# A minibinder at the edge of an ABC transporter sheet

An isoleucine marked the middle of this site, its backbone open to strand pairing and its side chain to packing. It belonged to our target, an ABC transporter ATP-binding domain protein from Streptococcus urinalis. Every structure here was modelled, and every verdict on binding is a prediction drawn from those models.

The target sequence: MFFQAMMDDYAENPRLFILSTHLIQEVENYLTHVIMLKEGQVFLNESIEVVQAKSIKVQQANVSDRNIIGKKQLGSFEEYYLFDDISEDDQELILANGGKLDHYDLQTLFNYLMEV

The starting binder, 72 residues long: GSFTIEVDVPKSVKNPEEVALKIAEKLKKYADSAMVLVRGPKIFAFFEISGEEPALEITVDEDGEVEVEEIS

The predicted pose of the binder on its target:
Amino acid sequence: MFFQAMMDDYAENPRLFILSTHLIQEVENYLTHVIMLKEGQVFLNESIEVVQAKSIKVQQANVSDRNIIGKKQLGSFEEYYLFDDISEDDQELILANGGKLDHYDLQTLFNYLMEV
Amino acid sequence: GSFTIEVDVPKSVKNPEEVALKIAEKLKKYADSAMVLVRGPKIFAFFEISGEEPALEITVDEDGEVEVEEIS
Repeated sequence: MFFQAMMDDYAENPRLFILSTHLIQEVENYLTHVIMLKEGQVFLNESIEVVQAKSIKVQQANVSDRNIIGKKQLGSFEEYYLFDDISEDDQELILANGGKLDHYDLQTLFNYLMEV
Repeated sequence: GSFTIEVDVPKSVKNPEEVALKIAEKLKKYADSAMVLVRGPKIFAFFEISGEEPALEITVDEDGEVEVEEIS
């Protein structure tokens, strides 16, 4: 099957960037696999289940030993975006010490890892 | 510029994630960065090319082999 890059006109338009990120959100729930490459290397090649499990954001906890890919200031708190395999025991410890855990979506992961 | 394409994988291909990897490997030659997503028989590729933007033709045959060629 052949596809032309019919979307070239959108590639140089700020609206196209927004549409591309919304496309990720639109399809995320139906994905089975994700591959990312940067600087000539495939650095992510995982099932969507693994990607979603590693996409964890944390507040009010020491995560300096984790793979932090981004952070966000929310008033007096910092929210750390991780891409890391955190065991159930370590997640429970974070919660027990007053931390908060949540998952973030593929669009957010894409933005931090690709620096978009 | 940024590109988004969809590729339909033939029904004869059992492991579309292997096709997605082949597409990603071929895109290394052209793209600074890319994300290749698999949704059943569909593959979505998002990629960035800086500098000259060649017209690319991507094909997937019944055996799951991928060709990426520049077209003038």

That isoleucine was target I35. The binder's second strand paired with the backbone there, its first helix covered one face of the target's sheet, and its third strand reached a target helix on the other.

## 1. L27I, L56E, I58T

The L27I/L56E/I58T mutant seemed, in the model, to bind about as strongly as the starting design, which remained the running best. Binder position 27 only grazed target L37 with either side chain, and positions 56 and 58 made no lasting contact. The pose moved, binder R39 gaining target V27 while binder K28 lost target Q41.

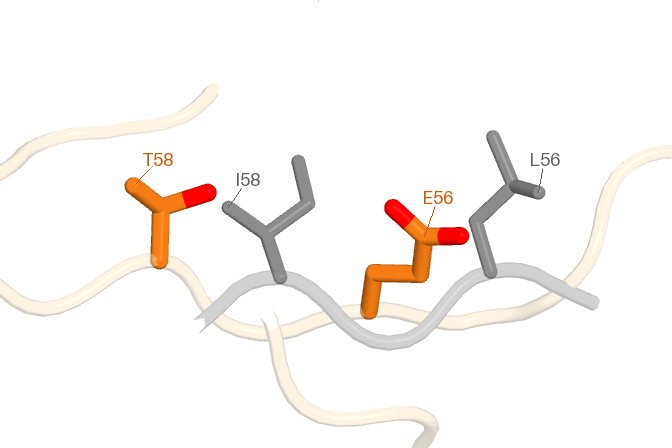
L56E and I58T, with no target residue close enough to draw; close-ups show old side chains gray, new ones orange and target residues blue. Dashes in these pictures mark polar contacts in a single prediction; the text goes by what most predictions agree on, which may be fewer bonds.

## 2. L21I, K28Y, M35W

With L21I, K28Y and M35W installed, the binder was predicted to be far inferior, and no reliable pose emerged. All three positions had touched the target. Binder M35 had nestled among target I24, V34, M36 and F110, where a rigid tryptophan might not fit, though either helix substitution could also be responsible.

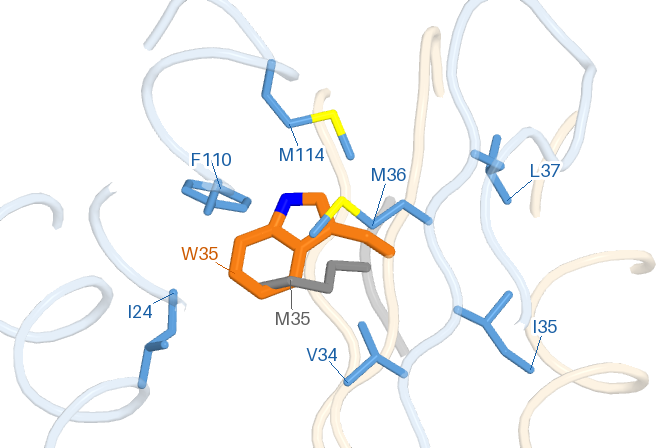
M35W, laid onto the earlier pose, among target I24, V34, M36 and F110.

## 3. G1Q, E6Q, V36K

For G1Q/E6Q/V36K, predicted engagement of the target waned sharply, leaving the placement uncertain. Only binder V36 had held a steady contact, a backbone hydrogen bond with target I35. Lysine keeps those backbone atoms but favors a strand less, and may have brought charge into greasy surroundings.

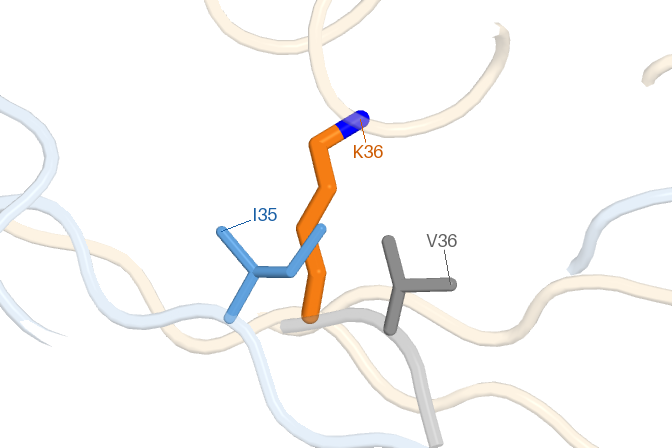
V36K beside target I35.

## 4. D8Y, A34L, I58M

Predicted affinity for the D8Y/A34L/I58M mutant fell steeply, with no trustworthy complex. Binder A34 had both hydrogen-bonded to the backbone of target L37 and packed against that residue, so leucine may have crowded the paired strands. Positions 8 and 58 had lacked steady contacts but could not be excluded.

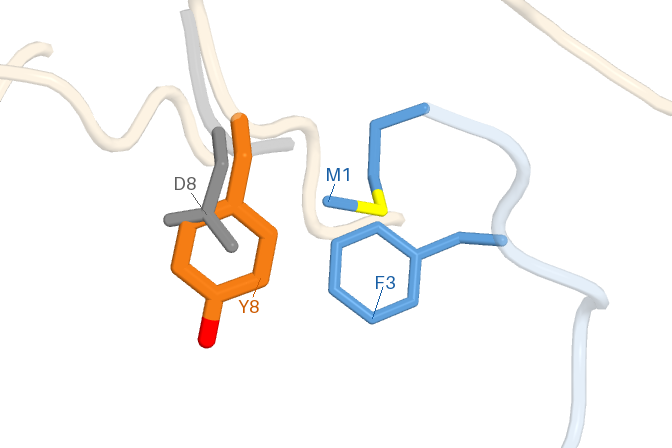
D8Y, laid onto the earlier pose, near target M1 and F3.

## 5. E6H, V7A, E17A

The E6H/V7A/E17A mutant was computed to bind far less tightly than the running best and could not be placed with confidence. Alanine shortened the side chain at binder position 17 that had rested on target H33. Positions 6 and 7 had no steady partner, though V7A might have weakened the binder's own fold.

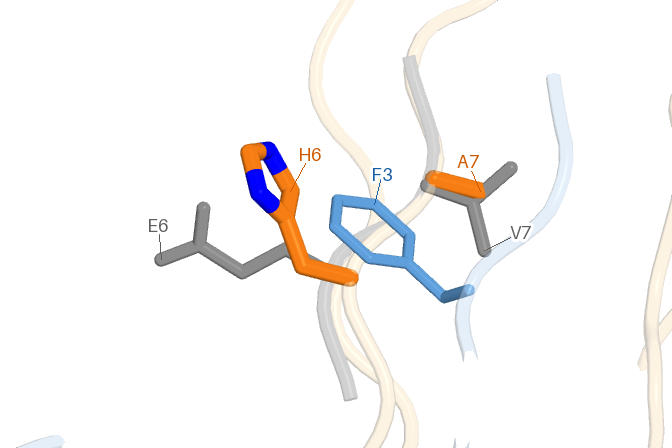
E6H and V7A, laid onto the earlier pose, near target F3.

## 6. V7Q, V36T, V60L

With V7Q, V36T and V60L, modelled binding was badly compromised and the pose was in doubt. Threonine kept valine's shape at binder position 36 but added a hydroxyl beside target I35. As with lysine, polarity may have been unwelcome, although the other substitutions, away from the interface, could have disturbed the fold.

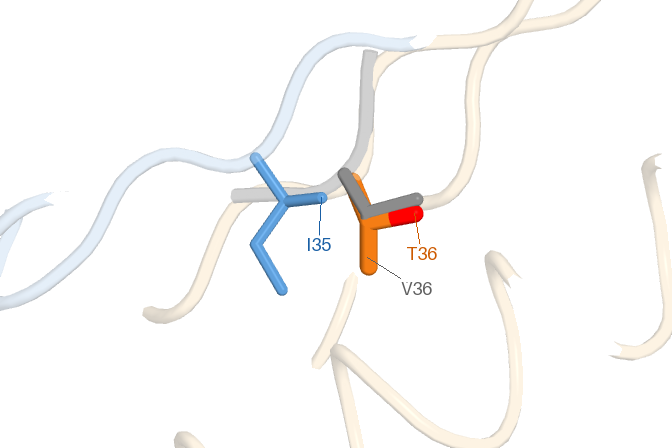
V36T, laid onto the earlier pose, beside target I35.

## 7. L21K, A24L, E25H

The L21K/A24L/E25H mutant appeared to bind far less strongly than the running best, its predicted placement unreliable. Binder L21 had covered target I35 and V42, while binder A24 and E25 had only brushed that patch. Charge on a nonpolar surface, or extra bulk beside it, could have pushed the helix off.

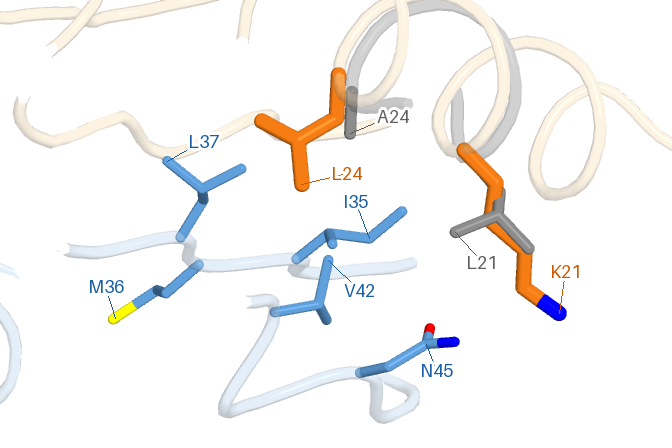
A24L and L21K near target I35, L37 and V42.

## 8. A20S, K28A, L56H

Carrying A20S, K28A and L56H, the binder was expected to be much poorer, and no dependable pose was found. Binder K28 had stretched across target L37, G40 and Q41, a reach alanine lacks. Serine also added polarity where binder A20 had skimmed target I35, while position 56 had no steady contact to lose.

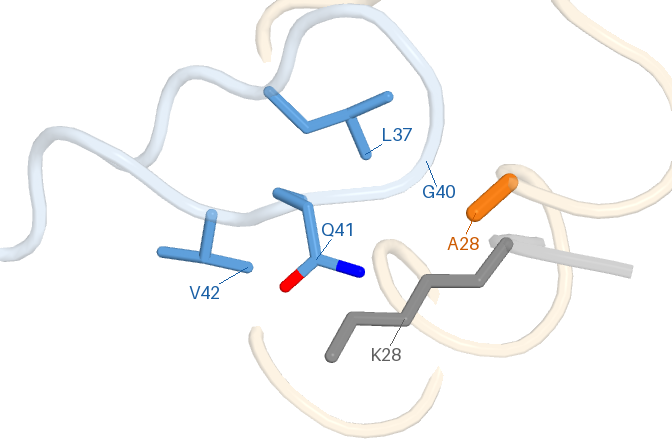
K28A near target L37, G40, Q41 and V42.

## 9. L37M

With L37M alone, predicted engagement persisted essentially unchanged, and the running best stayed. Binder L37 had packed against target L31 and V34; methionine kept only L31. Nearby, binder F46 exchanged target I24 for F110. This position apparently had room for another nonpolar shape.

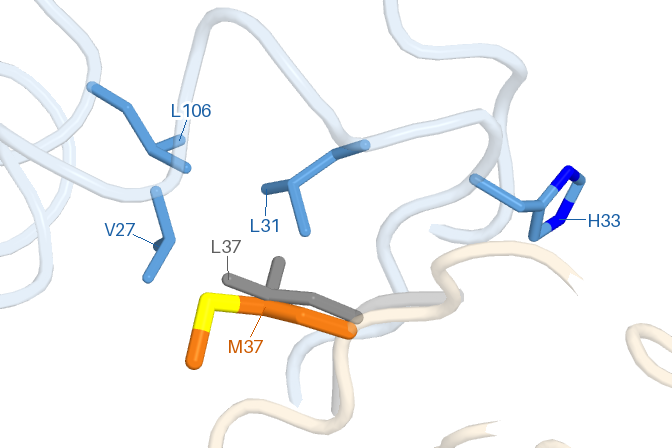
L37M near target V27, L31 and L106, with the old binder laid onto the new pose.

## 10. E25Q, A31L, M35N

Predicted affinity for E25Q/A31L/M35N dropped heavily, and the model settled on no credible pose. Binder positions 25 and 31 had contributed little contact, making the short, polar asparagine in M35's greasy pocket the natural suspect. With the tryptophan mutant, this hinted that both size and chemistry mattered, though neither substitution was tested alone.

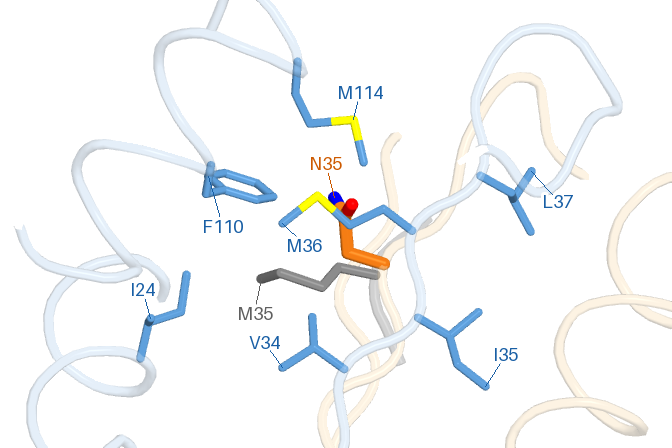
M35N, laid onto the earlier pose, among target I24, V34, M36 and F110.

## 11. F46L

The F46L mutant was predicted to bind more tightly and became the running best. Binder F46 had leaned on target L23 and I24; leucine met S20 and L23 in a shifted pose. A smaller side chain that stayed nonpolar perhaps let the binder settle more comfortably against the target helix.

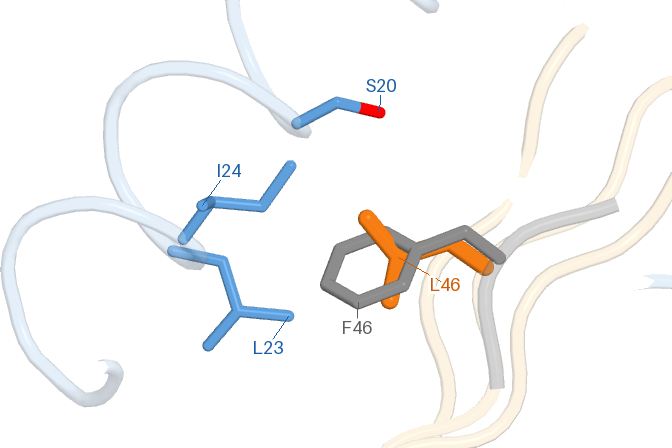
F46L beside target S20, L23 and I24.

## 12. S33I, F44Y, E53G

With S33I, F44Y and E53G added, predicted binding improved, and this mutant became the running best. Binder S33 had by now touched only target M114; isoleucine reached K38 too, plausibly suiting both the strand and lysine's hydrocarbon stem. Binder Y44 kept phenylalanine's contacts with target L23 and V27, and position 53 stayed off the interface. No substitution could claim the gain alone.

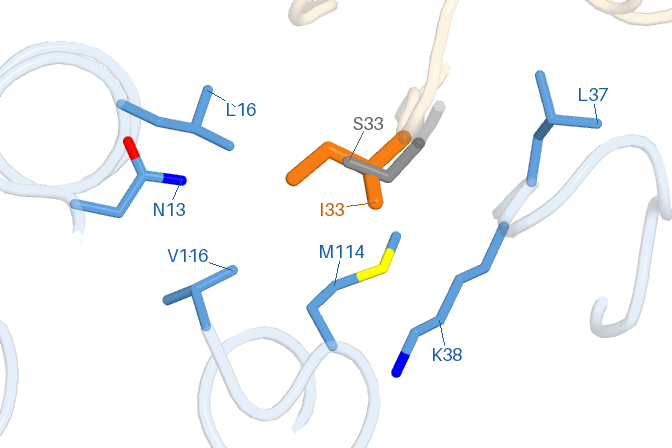
S33I near target L16, K38 and M114.

## 13. S2E, S12E, A34L

The S2E/S12E/A34L mutant seemed to bind far less strongly than the running best in the model. Binder L34 kept the backbone bond to target L37 but packed against F110 and M114 instead, and position 12 remained unengaged.

The pose shifted: binder E2 left the fringe of target R15 and L16 for T21, and binder T4 and E6 paired with target L19 and F17. Meanwhile binder I33 lost target K38, and binder L46 lost target S20 and L23. The new hydrogen bonds apparently did not repay the lost packing.

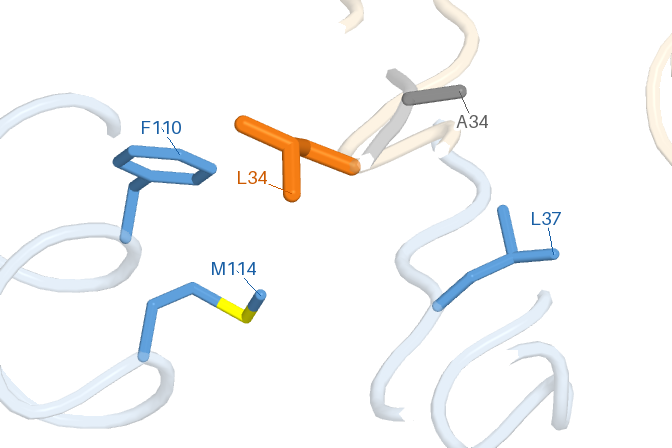
A34L near target L37, F110 and M114, with the old binder laid onto the new pose.

## 14. S2D, E17K, A24K

With S2D, E17K and A24K installed, the binder was predicted to be far weaker, with no convincing placement. Binder position 2 had been only marginally involved. E17K reversed the charge beside target H33, and A24K put a long, charged side chain near target I35, L37 and V42; either could have unseated the helix.

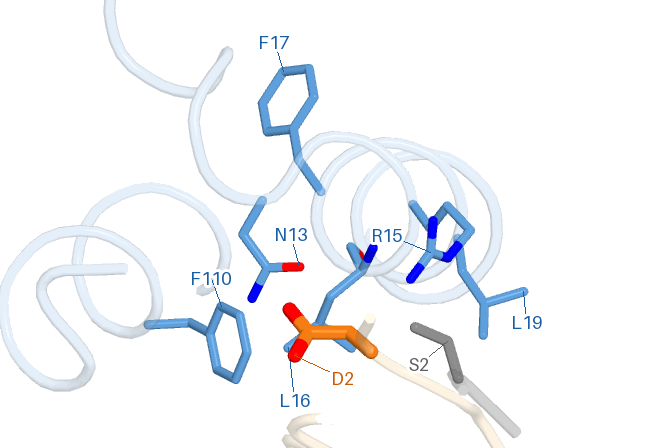
S2D, laid onto the earlier pose, near target R15, L16 and F17.

## 15. L46H

For L46H, computed engagement waned dramatically. Histidine gave up leucine's contacts with target S20 and L23 and met F110 in an altered pose. Since phenylalanine had been tolerated here, polarity was a likelier cause than ring shape alone.

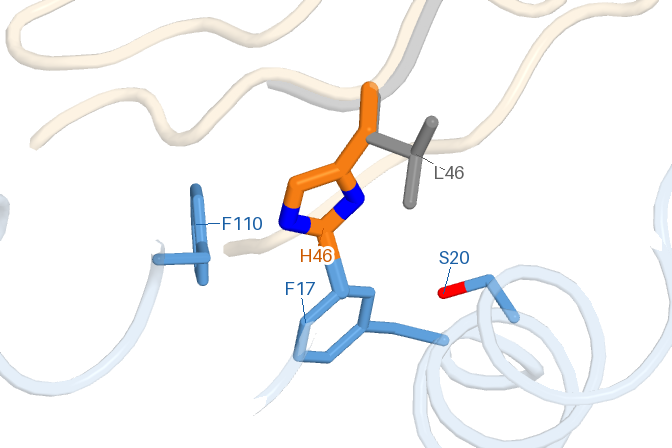
L46H near target F17, S20 and F110, with the old binder laid onto the new pose.

## 16. E17F, V38Q, G40Y

Predicted affinity for E17F/V38Q/G40Y went far down, and the pose could not be trusted. Binder V38 had bonded to the backbone of target T32 and H33, and both it and binder E17 had packed against H33. Binder G40 had just grazed target T32. Three larger side chains may have overcrowded this end of the interface.

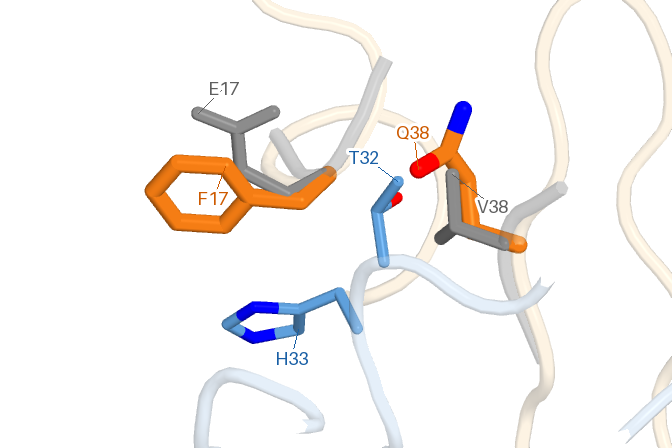
V38Q and E17F, laid onto the earlier pose, beside target T32 and H33.

## 17. P41N, I49T, V68I

The P41N/I49T/V68I mutant was modelled as binding more tightly and became the running best. None of these positions, in a binder loop and two strands, touched the target steadily before or after, so the contacts did not explain the gain.

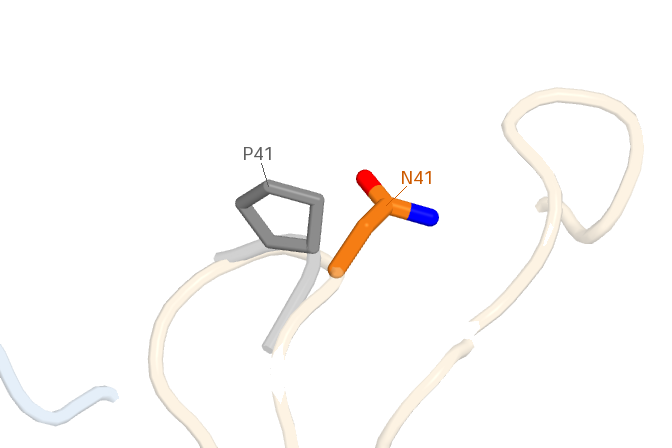
P41N, with the old binder laid onto the new pose and no target residue close enough to draw.

## What the predictions favored

That mutant was the overall best, carrying S33I, P41N, F44Y, F46L, I49T, E53G and V68I. Its modelled interface was confident, and its predicted binding far better than at the start.

The final sequence: GSFTIEVDVPKSVKNPEEVALKIAEKLKKYADIAMVLVRGNKIYALFETSGEGPALEITVDEDGEVEIEEIS

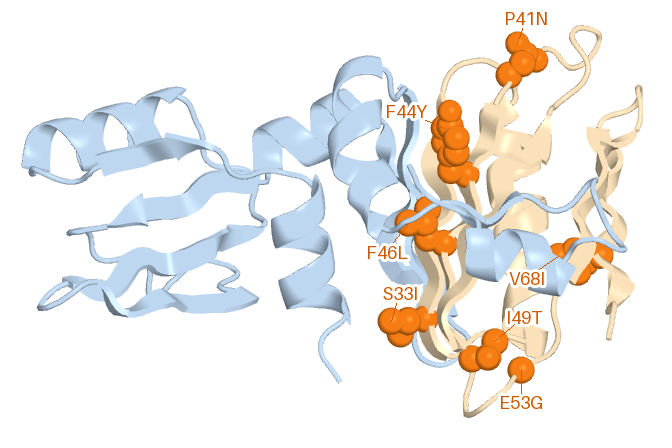
The final complex, target pale blue and binder pale orange, with side chains that differ from the start as orange spheres.

The predictions favored a paired strand, with binder D32, A34, V36 and V38 hydrogen-bonding along the target backbone from E39 back to T32. They favored a flexible, nonpolar M35 in the pocket of target I24, V34, M36, L106 and F110, and leucine or methionine at binder position 37. Binder I33 against target K38 and M114, and Y44 against target L23 and V27, were favored as part of a group. On the helix, binder E17 stayed on target H33, L21 on I35 and V42, and the long K28 across L37, G40 and Q41.

The clearest preference was at binder position 46, beside target L23: leucine over phenylalanine, with histidine to be avoided. More tentatively, because these substitutions came in groups, the predictions disfavored bulk at binder positions 24 and 34, polarity at 21, 35 and 36, and crowding around target H33.